# Designing a minibinder for a DUF4468 protein

The target is a DUF4468 domain-containing protein from Sphingobacterium thalpophilum.

Target sequence: MKTLLTSIYFIVFLGFTMQSQAQTKEETIGWLKEKLSNNIMGRHNDPERFTEIRLMSVDEYKIVFVFKFKNYANEMKNMKEVLPISISSIDENGHFKYSDKVCQTTYDGNTKFENMSWLTIAPLEENIRARIEKALKHLTSIRPKIQETF

Starting binder sequence: KITREEIKEIAKKNEMMPPFLDELLKALDSGDKEAARKLIKSAKQQLAEAKSPNTKKNLKLAIEIFERML

A model of the two together, with the target as the first chain:
Amino acid sequence: MKTLLTSIYFIVFLGFTMQSQAQTKEETIGWLKEKLSNNIMGRHNDPERFTEIRLMSVDEYKIVFVFKFKNYANEMKNMKEVLPISISSIDENGHFKYSDKVCQTTYDGNTKFENMSWLTIAPLEENIRARIEKALKHLTSIRPKIQETF
Amino acid sequence: KITREEIKEIAKKNEMMPPFLDELLKALDSGDKEAARKLIKSAKQQLAEAKSPNTKKNLKLAIEIFERML
């Protein structure tokens, strides 16, 4: 009886440890694809300007969205936003924040680099902004480092 | 009437997105009052369709600025 209980406890402990180590790059990317698709919106103070928002890709280095933006002349502009995985934070309004100008926004073919995203994470699920930030930081910590070349 | 500096100050105060600031400044710099009237008409149509209070506020602000160009 003691040997059986000890063996069961050991198997449960190993299973928990192995499950904890099974949080892979692929699992994190899959989770991010789902949550980003379901919780993305336009800029927090003018979300109606942003329509047809589509998540194009997520990998261990960047997120790509495309969307439409309506200007004052009632023209629909084609937009693209490339969001590096290595963020500083997701702020109180749901913006992706960076320490450097690495957030790429293309407005109708003209590209700018900024330290903050135009798209935001809507607060549609419990603690979703904090959970996405954690997933992005996890992905950053486990991905291969980019080798410098000259 | 309105100046470039006043438009920039309003844009900063209201966290206006760069494309909107660019539209306002282009309209001012052109001096084309007919173009400004067309922009006012378009913005008023968008205001009538807007659902968000913030979108309505931003459109009202843009309309006021365009009207000061006339």
């Amino acid at each position: 009886m003691k040997t059986l209980l000890t063996s069961i406890y050991f198997i449960v402990f190993l299973g928990f440890t192995m499950q904890s180590q099974a949080q892979t790059k692929e699992e994190t990317i899959g989770w991010l694809k789902e949550k980003l698709s379901n919780n993305i919106m336009g800029r927090h103070n003018d979300p109606e300007r942003f329509t047809e928002i589509r998540l194009m890709s997520v990998d261990e280095y960047k997120i790509v969205f495309v969307f439409k933006f309506k200007n004052y002349a009632n023209e629909m502009k084609n937009m693209k936003e490339v969001l590096p995985i290595s963020i500083s934070s997701i702020d109180e309004n749901g913006h992706f924040k960076y320490s450097d100008k690495v957030c790429q926004t293309t407005y109708d073919g003209n590209t700018k680099f900024e330290n903050m995203s135009w798209l935001t994470i809507a607060p549609l699920e419990e603690n979703i902004r904090a959970r996405i930030e954690k997933a992005l930081k996890h992905l950053t910590s486990i991905r291969p480092k980019i080798q410098e070349t000259f | 009437k309105i100046t470039r500096e006043e438009i920039k100050e309003i844009a900063k105060k209201n966290e206006m997105m760069p494309p909107f600031l660019d539209e306002l400044l282009k309209a001012l710099d052109s001096g084309d009052k007919e173009a400004a009237r067309k922009l006012i008409k378009s913005a008023k149509q968008q205001l009538a369709e807007a659902k968000s209070p913030n979108t309505k506020k931003n459109l009202k602000l843009a309309i006021e600025i365009f009207e000061r160009m006339l």

Every structure and binding effect described here is predicted by computation, and none has been measured in a laboratory.

## Round 1

The binder mutations Met16→Leu, Phe20→Tyr, Lys51→Arg and Leu59→Pro are predicted to destabilize the complex severely, leaving no reliable binding mode. In the starting design, Phe20 lies against target Arg49, Phe69, Asn71 and Tyr72, and Leu59 also meets Tyr72. Proline at 59 is a plausible culprit because it interrupts the hydrogen bonding of helix 4. The start remains the running best.

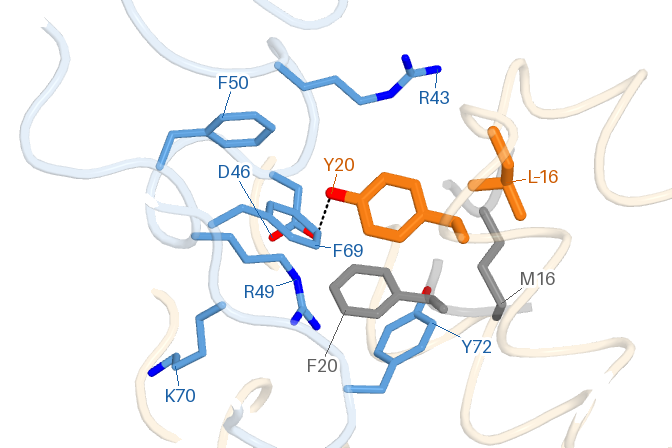
Phe20→Tyr and Met16→Leu near target Arg49, Phe69 and Tyr72, with old side chains gray, new ones orange and target residues blue. The close-ups each come from a single predicted structure, whose polar contacts are dashed; the text follows the consensus of the predictions, so the two can differ.

## Round 2

Glu15→Arg with Leu39→Phe is predicted to destabilize the complex greatly, and both are dropped. Glu15 hydrogen-bonds through its backbone to target Arg43, while Leu39 rests on target Ala73. Arginine at 15 could repel Arg43, but the variant has no dependable pose in which to check this.

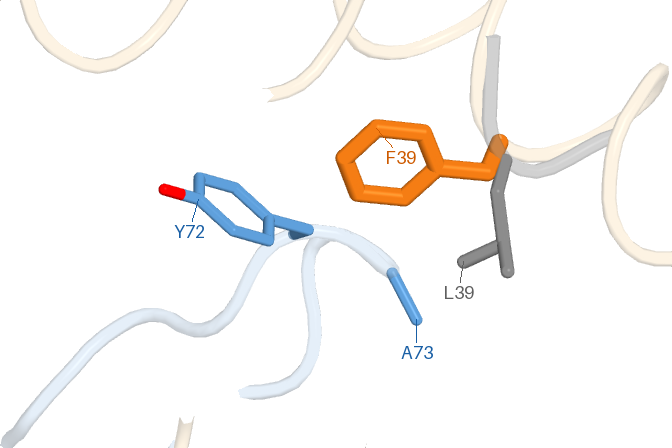
Leu39→Phe, overlaid on the earlier pose, beside target Tyr72 and Ala73.

## Round 3

Phe20→Ser and Ala50→Ser are predicted to stabilize the complex, giving a new running best. In helix 2, Ser20 gives up the ring's contacts with target Phe69 and Asn71, keeps Tyr72 and hydrogen-bonds to Arg49. In a loop, Ser50 hydrogen-bonds to target Glu48, which alanine only grazed.

Binder Asn14, Glu15 and Asn54 gain hydrogen bonds to target His44 or Asn45, while Gln46 loses its bond to Arg49 and Asn58 its bond to Asp46. Small hydroxyl groups may suit this charged surface, though the two serines' contributions cannot be separated.

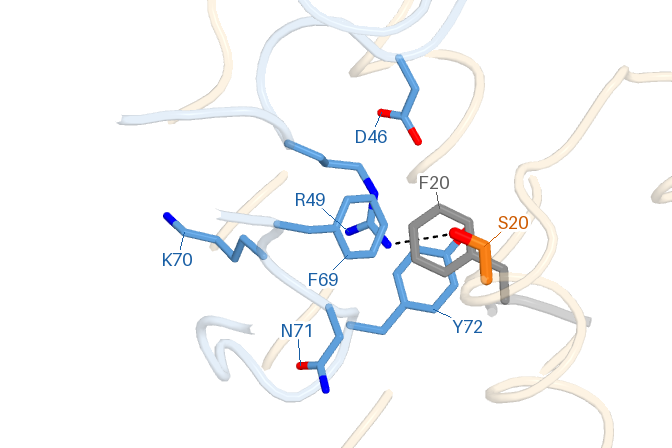
Phe20→Ser among target Arg49, Phe69, Asn71 and Tyr72.

## Round 4

A large predicted destabilization follows Ser20→Ile, Ser52→Lys and Asn54→Asp, so the serine design stands. No credible pose emerges. Isoleucine cannot reproduce the Ser20 hydrogen bond to target Arg49. Ser52 sits against target Glu48, and Asn54 bonds to the His44 backbone, probably as a donor, a role aspartate cannot fill.

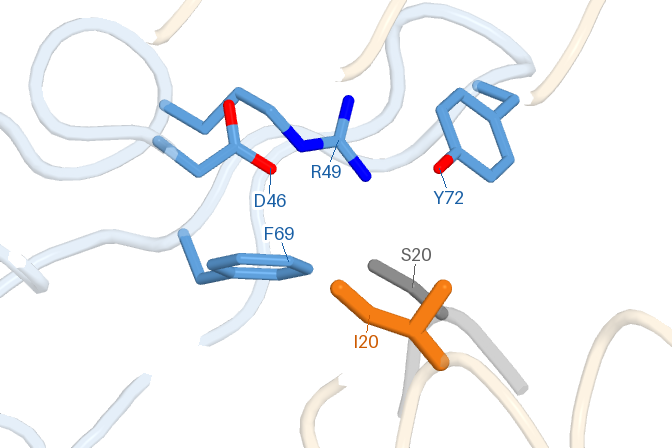
Ser20→Ile, overlaid on the earlier pose, near target Arg49, Phe69 and Tyr72.

## Round 5

Ser20→Trp, Glu23→Pro and Asn54→His are predicted to destabilize the complex sharply and are discarded. The binder's placement becomes uncertain. Glu23 normally hydrogen-bonds to the backbone of target Tyr72 and Ala73. Proline would remove that link and could kink helix 2, while the other mutations put rings where smaller side chains made hydrogen bonds.

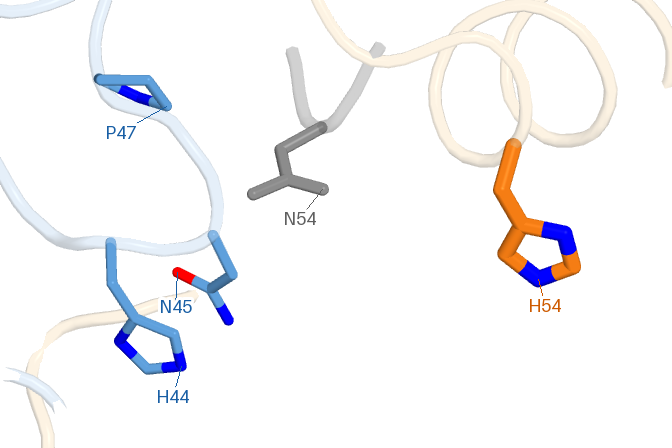
Asn54→His, overlaid on the earlier pose, beside target His44, Asn45 and Pro47.

## Round 6

With Glu15→Lys, Gln46→Leu, Thr55→Tyr and Asn58→Arg, the complex is predicted to be heavily destabilized, and none is kept. No trustworthy pose remains. Gln46 bonds to the target backbone at Asn71 and Tyr72, Thr55 at Glu48, and Asn58 at Asn45. Leucine has no polar group to offer, and the larger tyrosine and arginine may not fit such close approaches.

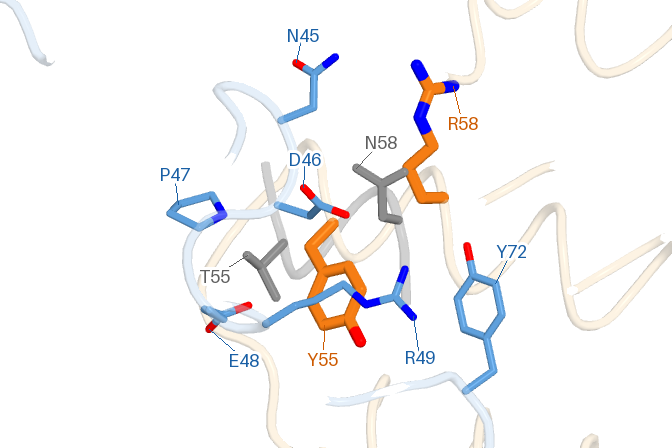
Thr55→Tyr and Asn58→Arg near target Asn45, Asp46, Glu48 and Arg49.

## Round 7

Ser20→Ala, Leu24→Ile and Ser50→Phe bring a strong predicted destabilization, leaving the running best unchanged. The variant finds no convincing pose. It lacks the hydroxyls that bonded to target Arg49 and Glu48, and it reshapes the side chain at 24 that touched Tyr72. Lost hydrogen bonds or crowding by the new ring could be responsible.

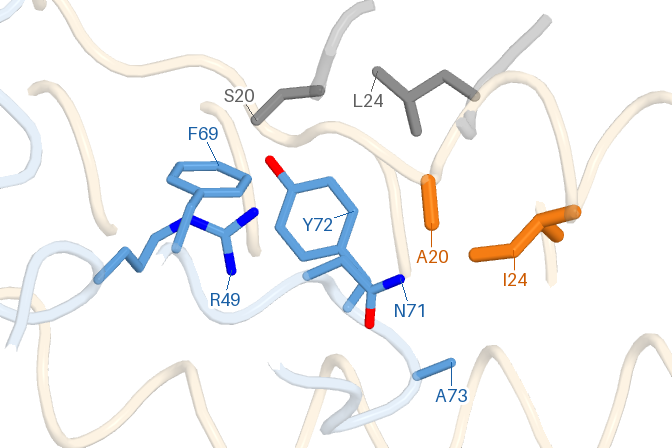
Ser20→Ala and Leu24→Ile, overlaid on the earlier pose, near target Arg49 and Tyr72.

## Round 8

The combination Asn14→Pro, Leu39→Phe and Phe66→Ile is predicted to destabilize the complex greatly and is set aside. Its pose is unresolved. The Asn14 backbone bonds to target Asn45, and proline could distort this end of helix 1. Leu39 and Phe66 both touch target Tyr72, so the packing around that ring may also suffer.

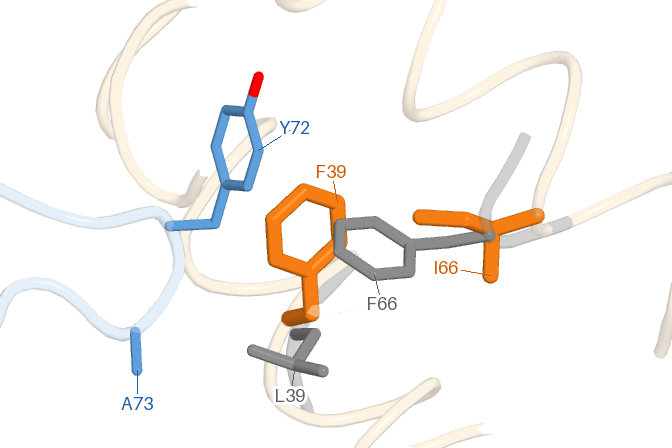
Leu39→Phe and Phe66→Ile, overlaid on the earlier pose, beside target Tyr72 and Ala73.

## Round 9

Met16→Gln, Ser50→Thr, Ser52→Ala and Asn54→Leu are predicted to destabilize the complex severely, so none carries forward. No clear binding mode survives. Met16 hardly reaches the target, but both serines contact target Glu48. Alanine could preserve the backbone bond made by Ser52, whereas leucine cannot replace the side-chain bond from Asn54 to target His44.

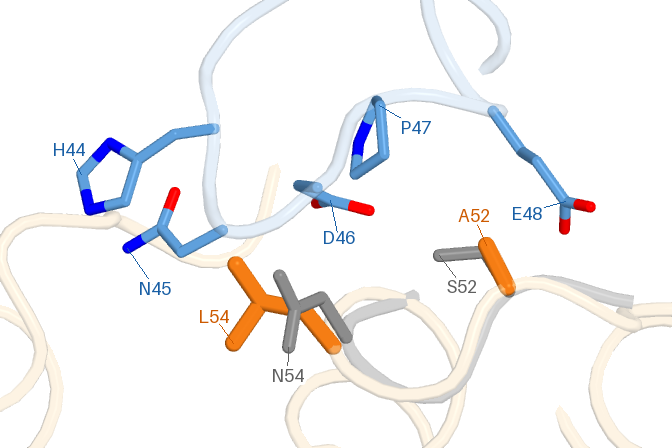
Asn54→Leu and Ser52→Ala, overlaid on the earlier pose, along target His44 to Glu48.

## Round 10

Met16→Ile, Met17→Ala and Lys51→Pro also produce a large predicted destabilization and are rejected. The binder cannot be placed with confidence. Met17 reaches from a loop to target Arg43, Phe50, Phe69 and Trp118, a largely aromatic patch that alanine is probably too short to fill. Proline may also disturb the backbone bond from position 51 to target Glu48.

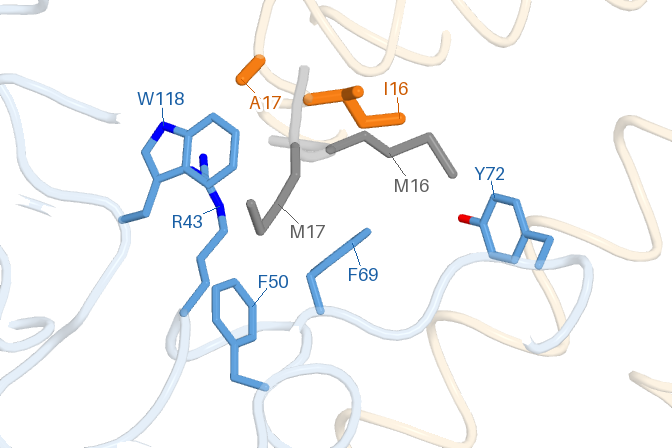
Met17→Ala and Met16→Ile, overlaid on the earlier pose, near target Arg43, Phe50, Phe69 and Trp118.

## Round 11

Leu39→Tyr, Lys41→Glu and Ser50→Ala are predicted to stabilize the complex, and this becomes the running best. Tyr39, in helix 3, covers target Tyr72 and Ala73 as leucine did. Position 41 makes no lasting target contact, and Ala50 surrenders the hydrogen bond to Glu48, which is evidently dispensable here.

Binder Gln46 gains a bond to target Asn74, and Asn58 gains one to Arg49, while Leu24, Ser42 and Gln46 lose contacts with Tyr72. No single mutation can take the credit. Since tyrosine fits at 39, ring size alone is unlikely to explain the Phe39 variants.

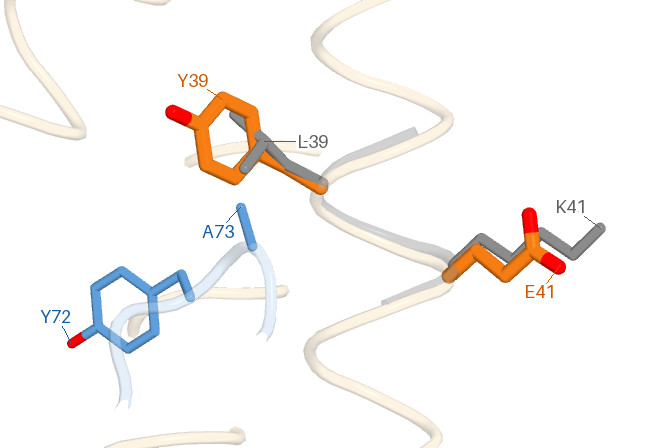
Leu39→Tyr and Lys41→Glu, shown with target Tyr72 and Ala73.

## Round 12

Glu15→Asn, Met17→Gln, Ser20→Glu and Ala50→His are predicted to destabilize the complex strongly, and the Tyr39 design stays. No reliable pose is found. Glu15 now also bonds to target His44, which a shorter asparagine might miss. Glutamine at 17 brings a polar amide to the aromatic patch, and glutamate at 20 may be too long for the serine's site beside target Arg49.

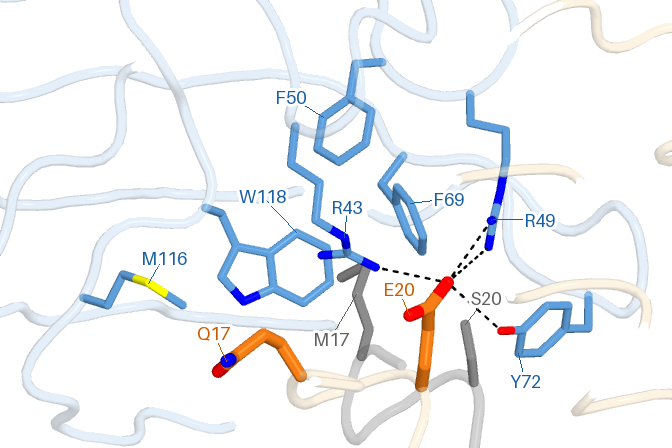
Met17→Gln and Ser20→Glu near target Arg49, Phe50, Phe69 and Trp118.

## Round 13

After Glu23→Leu, Ala43→Ile, Leu59→His and Ala62→Glu, the predicted complex is greatly destabilized, so all are dropped. The pose is again uncertain. Each original residue lies near target Tyr72. Leucine forfeits the Glu23 bonds to the target backbone, while histidine and glutamate put polar groups into what was nonpolar packing against the ring.

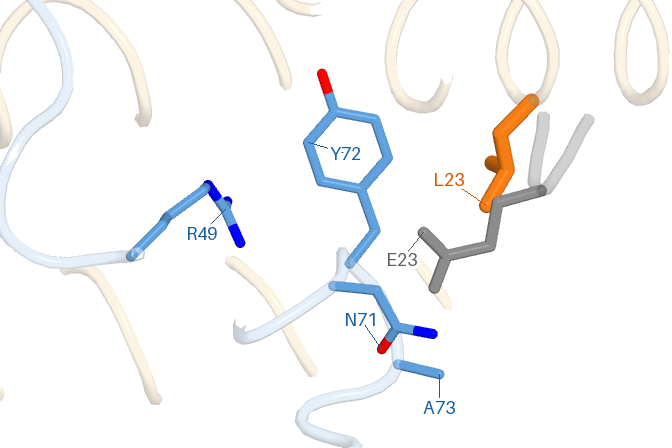
Glu23→Leu beside target Asn71, Tyr72 and Ala73.

## Round 14

Pro19→Gly, Tyr39→Pro and Gln46→Asn are predicted to destabilize the complex severely and are not retained. The variant lacks a dependable pose. Glycine removes the ring that rests on target Tyr107 and Trp118, and proline threatens helix 3. Asparagine keeps the amide of Gln46 but may be too short to reach target Asn74 and the Asn71 backbone.

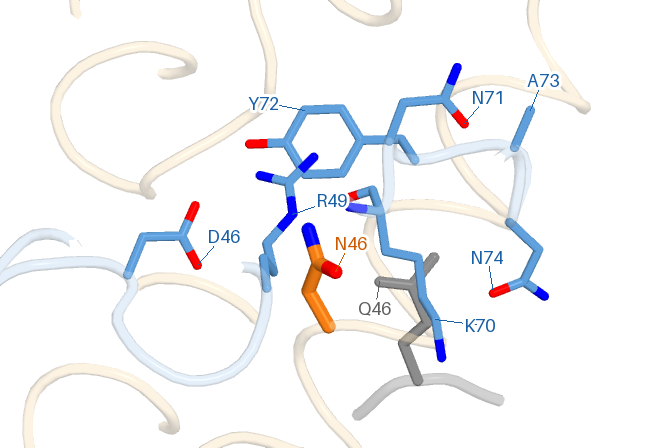
Gln46→Asn, overlaid on the earlier pose, near target Lys70, Asn71 and Asn74.

## Round 15

Ser20→Tyr, Ala43→Trp, Lys51→His and Asn54→His cause a large predicted destabilization, and the running best holds. No credible placement is found. The new rings replace residues next to target Arg49, Tyr72, Glu48 and His44, respectively. Crowding is plausible, although the start accommodated phenylalanine at 20, so that position does not simply exclude rings.

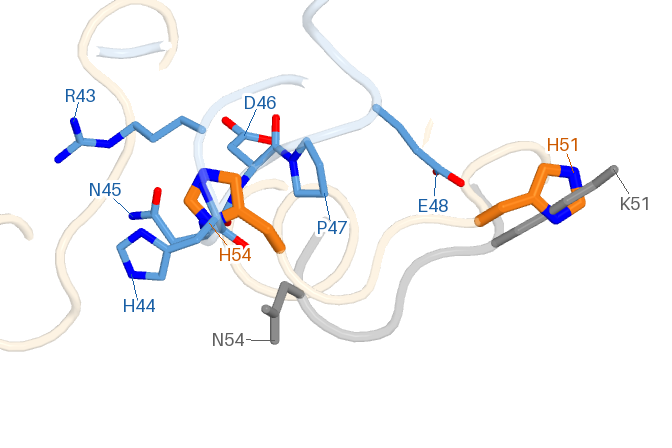
Asn54→His and Lys51→His, overlaid on the earlier pose, near target His44, Asn45 and Glu48.

## Round 16

Lys1→Ser, Glu9→Ala, Leu28→His and Ser42→Ala are predicted to stabilize the complex, and all enter the running best. Only position 42 steadily touches the target, resting on Ala73 both before and after. Binder Glu15 loses its backbone bond to target Asn45. The contacts do not explain the gain, though alanine's preference for helices may help the binder hold its shape.

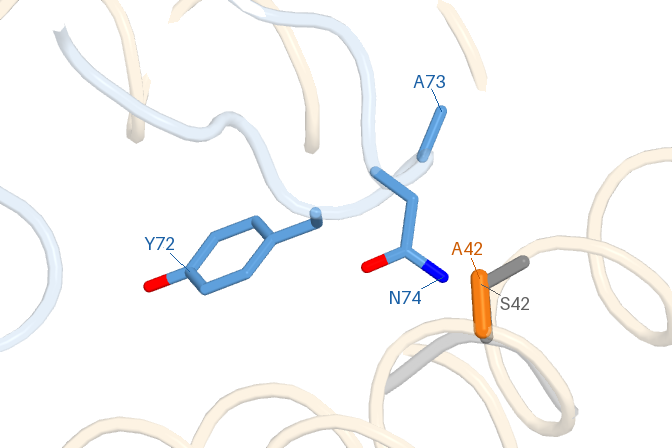
Ser42→Ala beside target Tyr72, Ala73 and Asn74.

## Round 17

Tyr39→Arg with Ala42→Asn is predicted to destabilize the complex greatly, and both are discarded. Arg39 still touches target Ala73 but loses Tyr72. Asn42 gains a hydrogen bond to target Asn74, and Glu15 recovers its bond to Asn45. However, binder Gln45 loses its bond to Asn74, and Gln46 no longer lies against it. Asn42 may merely displace existing partners while Tyr72 loses cover.

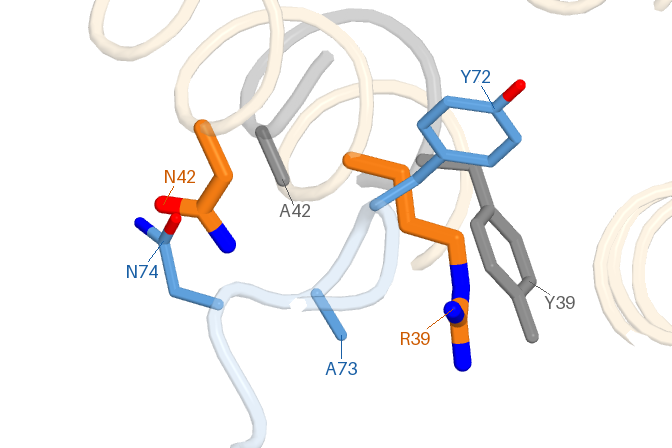
Ala42→Asn and Tyr39→Arg near target Tyr72, Ala73 and Asn74.

## Round 18

Lys26→Glu and Asn58→Glu leave the predicted stability about the same, so the running best is kept. Position 26 has no persistent target contact. Glu58 turns the hydrogen bond with target Arg49 into a salt bridge and keeps the bond to Tyr72, while binder Leu24 regains contact with that ring. The new charge also sits close to target Asp46, so attraction and repulsion may cancel.

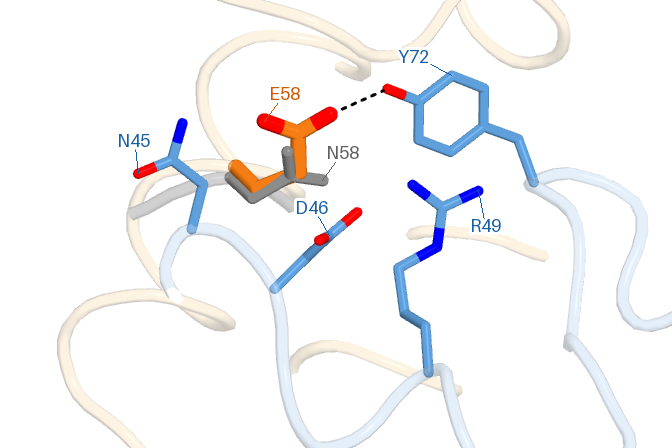
Asn58→Glu among target Asp46, Arg49 and Tyr72.

## Round 19

Pro19→Glu, Ser20→Gln and Phe66→Tyr are predicted to destabilize the complex strongly and are not adopted. Glu19 retains target Tyr107 and Trp118 and adds a salt bridge to Lys112. Gln20 reaches Phe69 but loses the bond to Arg49, and Tyr66 only brushes Tyr72.

Binder Glu23 also stops packing against Tyr72. Gln45 and Gln46 lose their bonds to target Asn74, with Gln46 turning to Arg49 and the Tyr72 backbone. These losses apparently outweigh the new salt bridge.

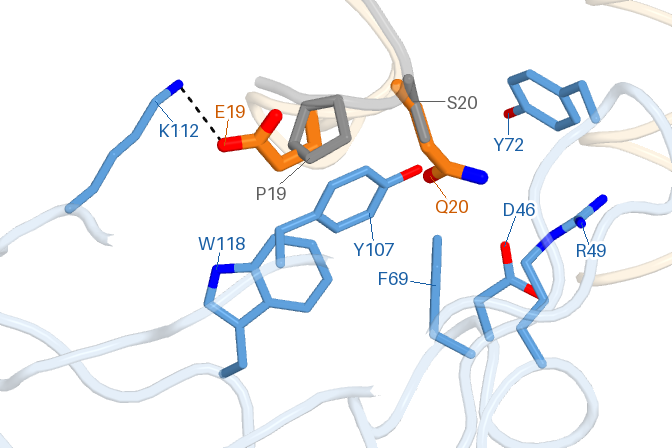
Pro19→Glu and Ser20→Gln near target Arg49, Tyr72, Tyr107, Lys112 and Trp118.

## What the predictions favor

The overall best is the design from round 16, which has a confidently modelled interface and is predicted to form a much more stable complex than the start. It carries Lys1→Ser, Glu9→Ala, Phe20→Ser, Leu28→His, Leu39→Tyr, Lys41→Glu and Ser42→Ala.

Final binder sequence: SITREEIKAIAKKNEMMPPSLDELLKAHDSGDKEAARKYIEAAKQQLAEAKSPNTKKNLKLAIEIFERML

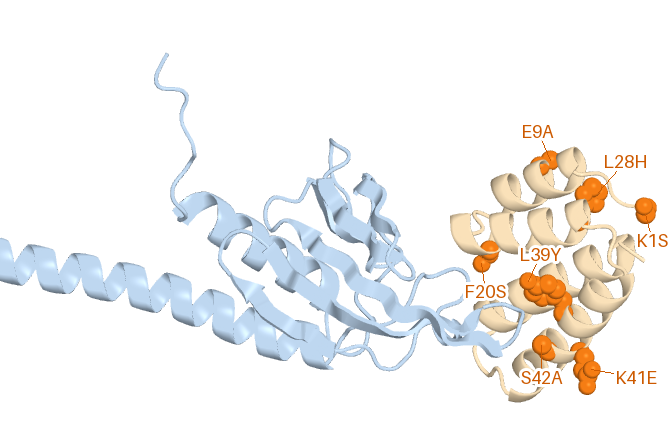
The final complex, with the target pale blue, the binder pale orange and side chains that differ from the start as orange spheres.

Because mutations came in groups, the preferences of individual positions are inferences. The predictions favor surrounding target Tyr72 with nonpolar or aromatic side chains, here binder Tyr39, Leu59, Ala62 and Phe66, with a small Ala42 against target Ala73. They also favor a long hydrophobic Met17 on the target's Phe50, Phe69 and Trp118 patch, with Pro19 against Tyr107 and Trp118.

The rest of the interface calls for well-placed polar groups. Binder Ser20 and Asn58 bond to target Arg49, and glutamate at 58 offers no predicted advantage. Glu23 reaches the backbone of target Tyr72 and Ala73, while Gln45 and Gln46 engage Asn74. Binder Asn14, Glu15 and Asn54 hold the target's Arg43 to Asn45 loop, and the Lys51 backbone, Ser52 and Thr55 meet Glu48.

The predictions argue against new prolines in the helices, bulky or nonpolar replacements for these hydrogen-bonding residues, and shortening Met17. An added salt bridge or hydrogen bond appears to be a poor trade when it costs packing on target Tyr72 or the existing bonds to Asn74.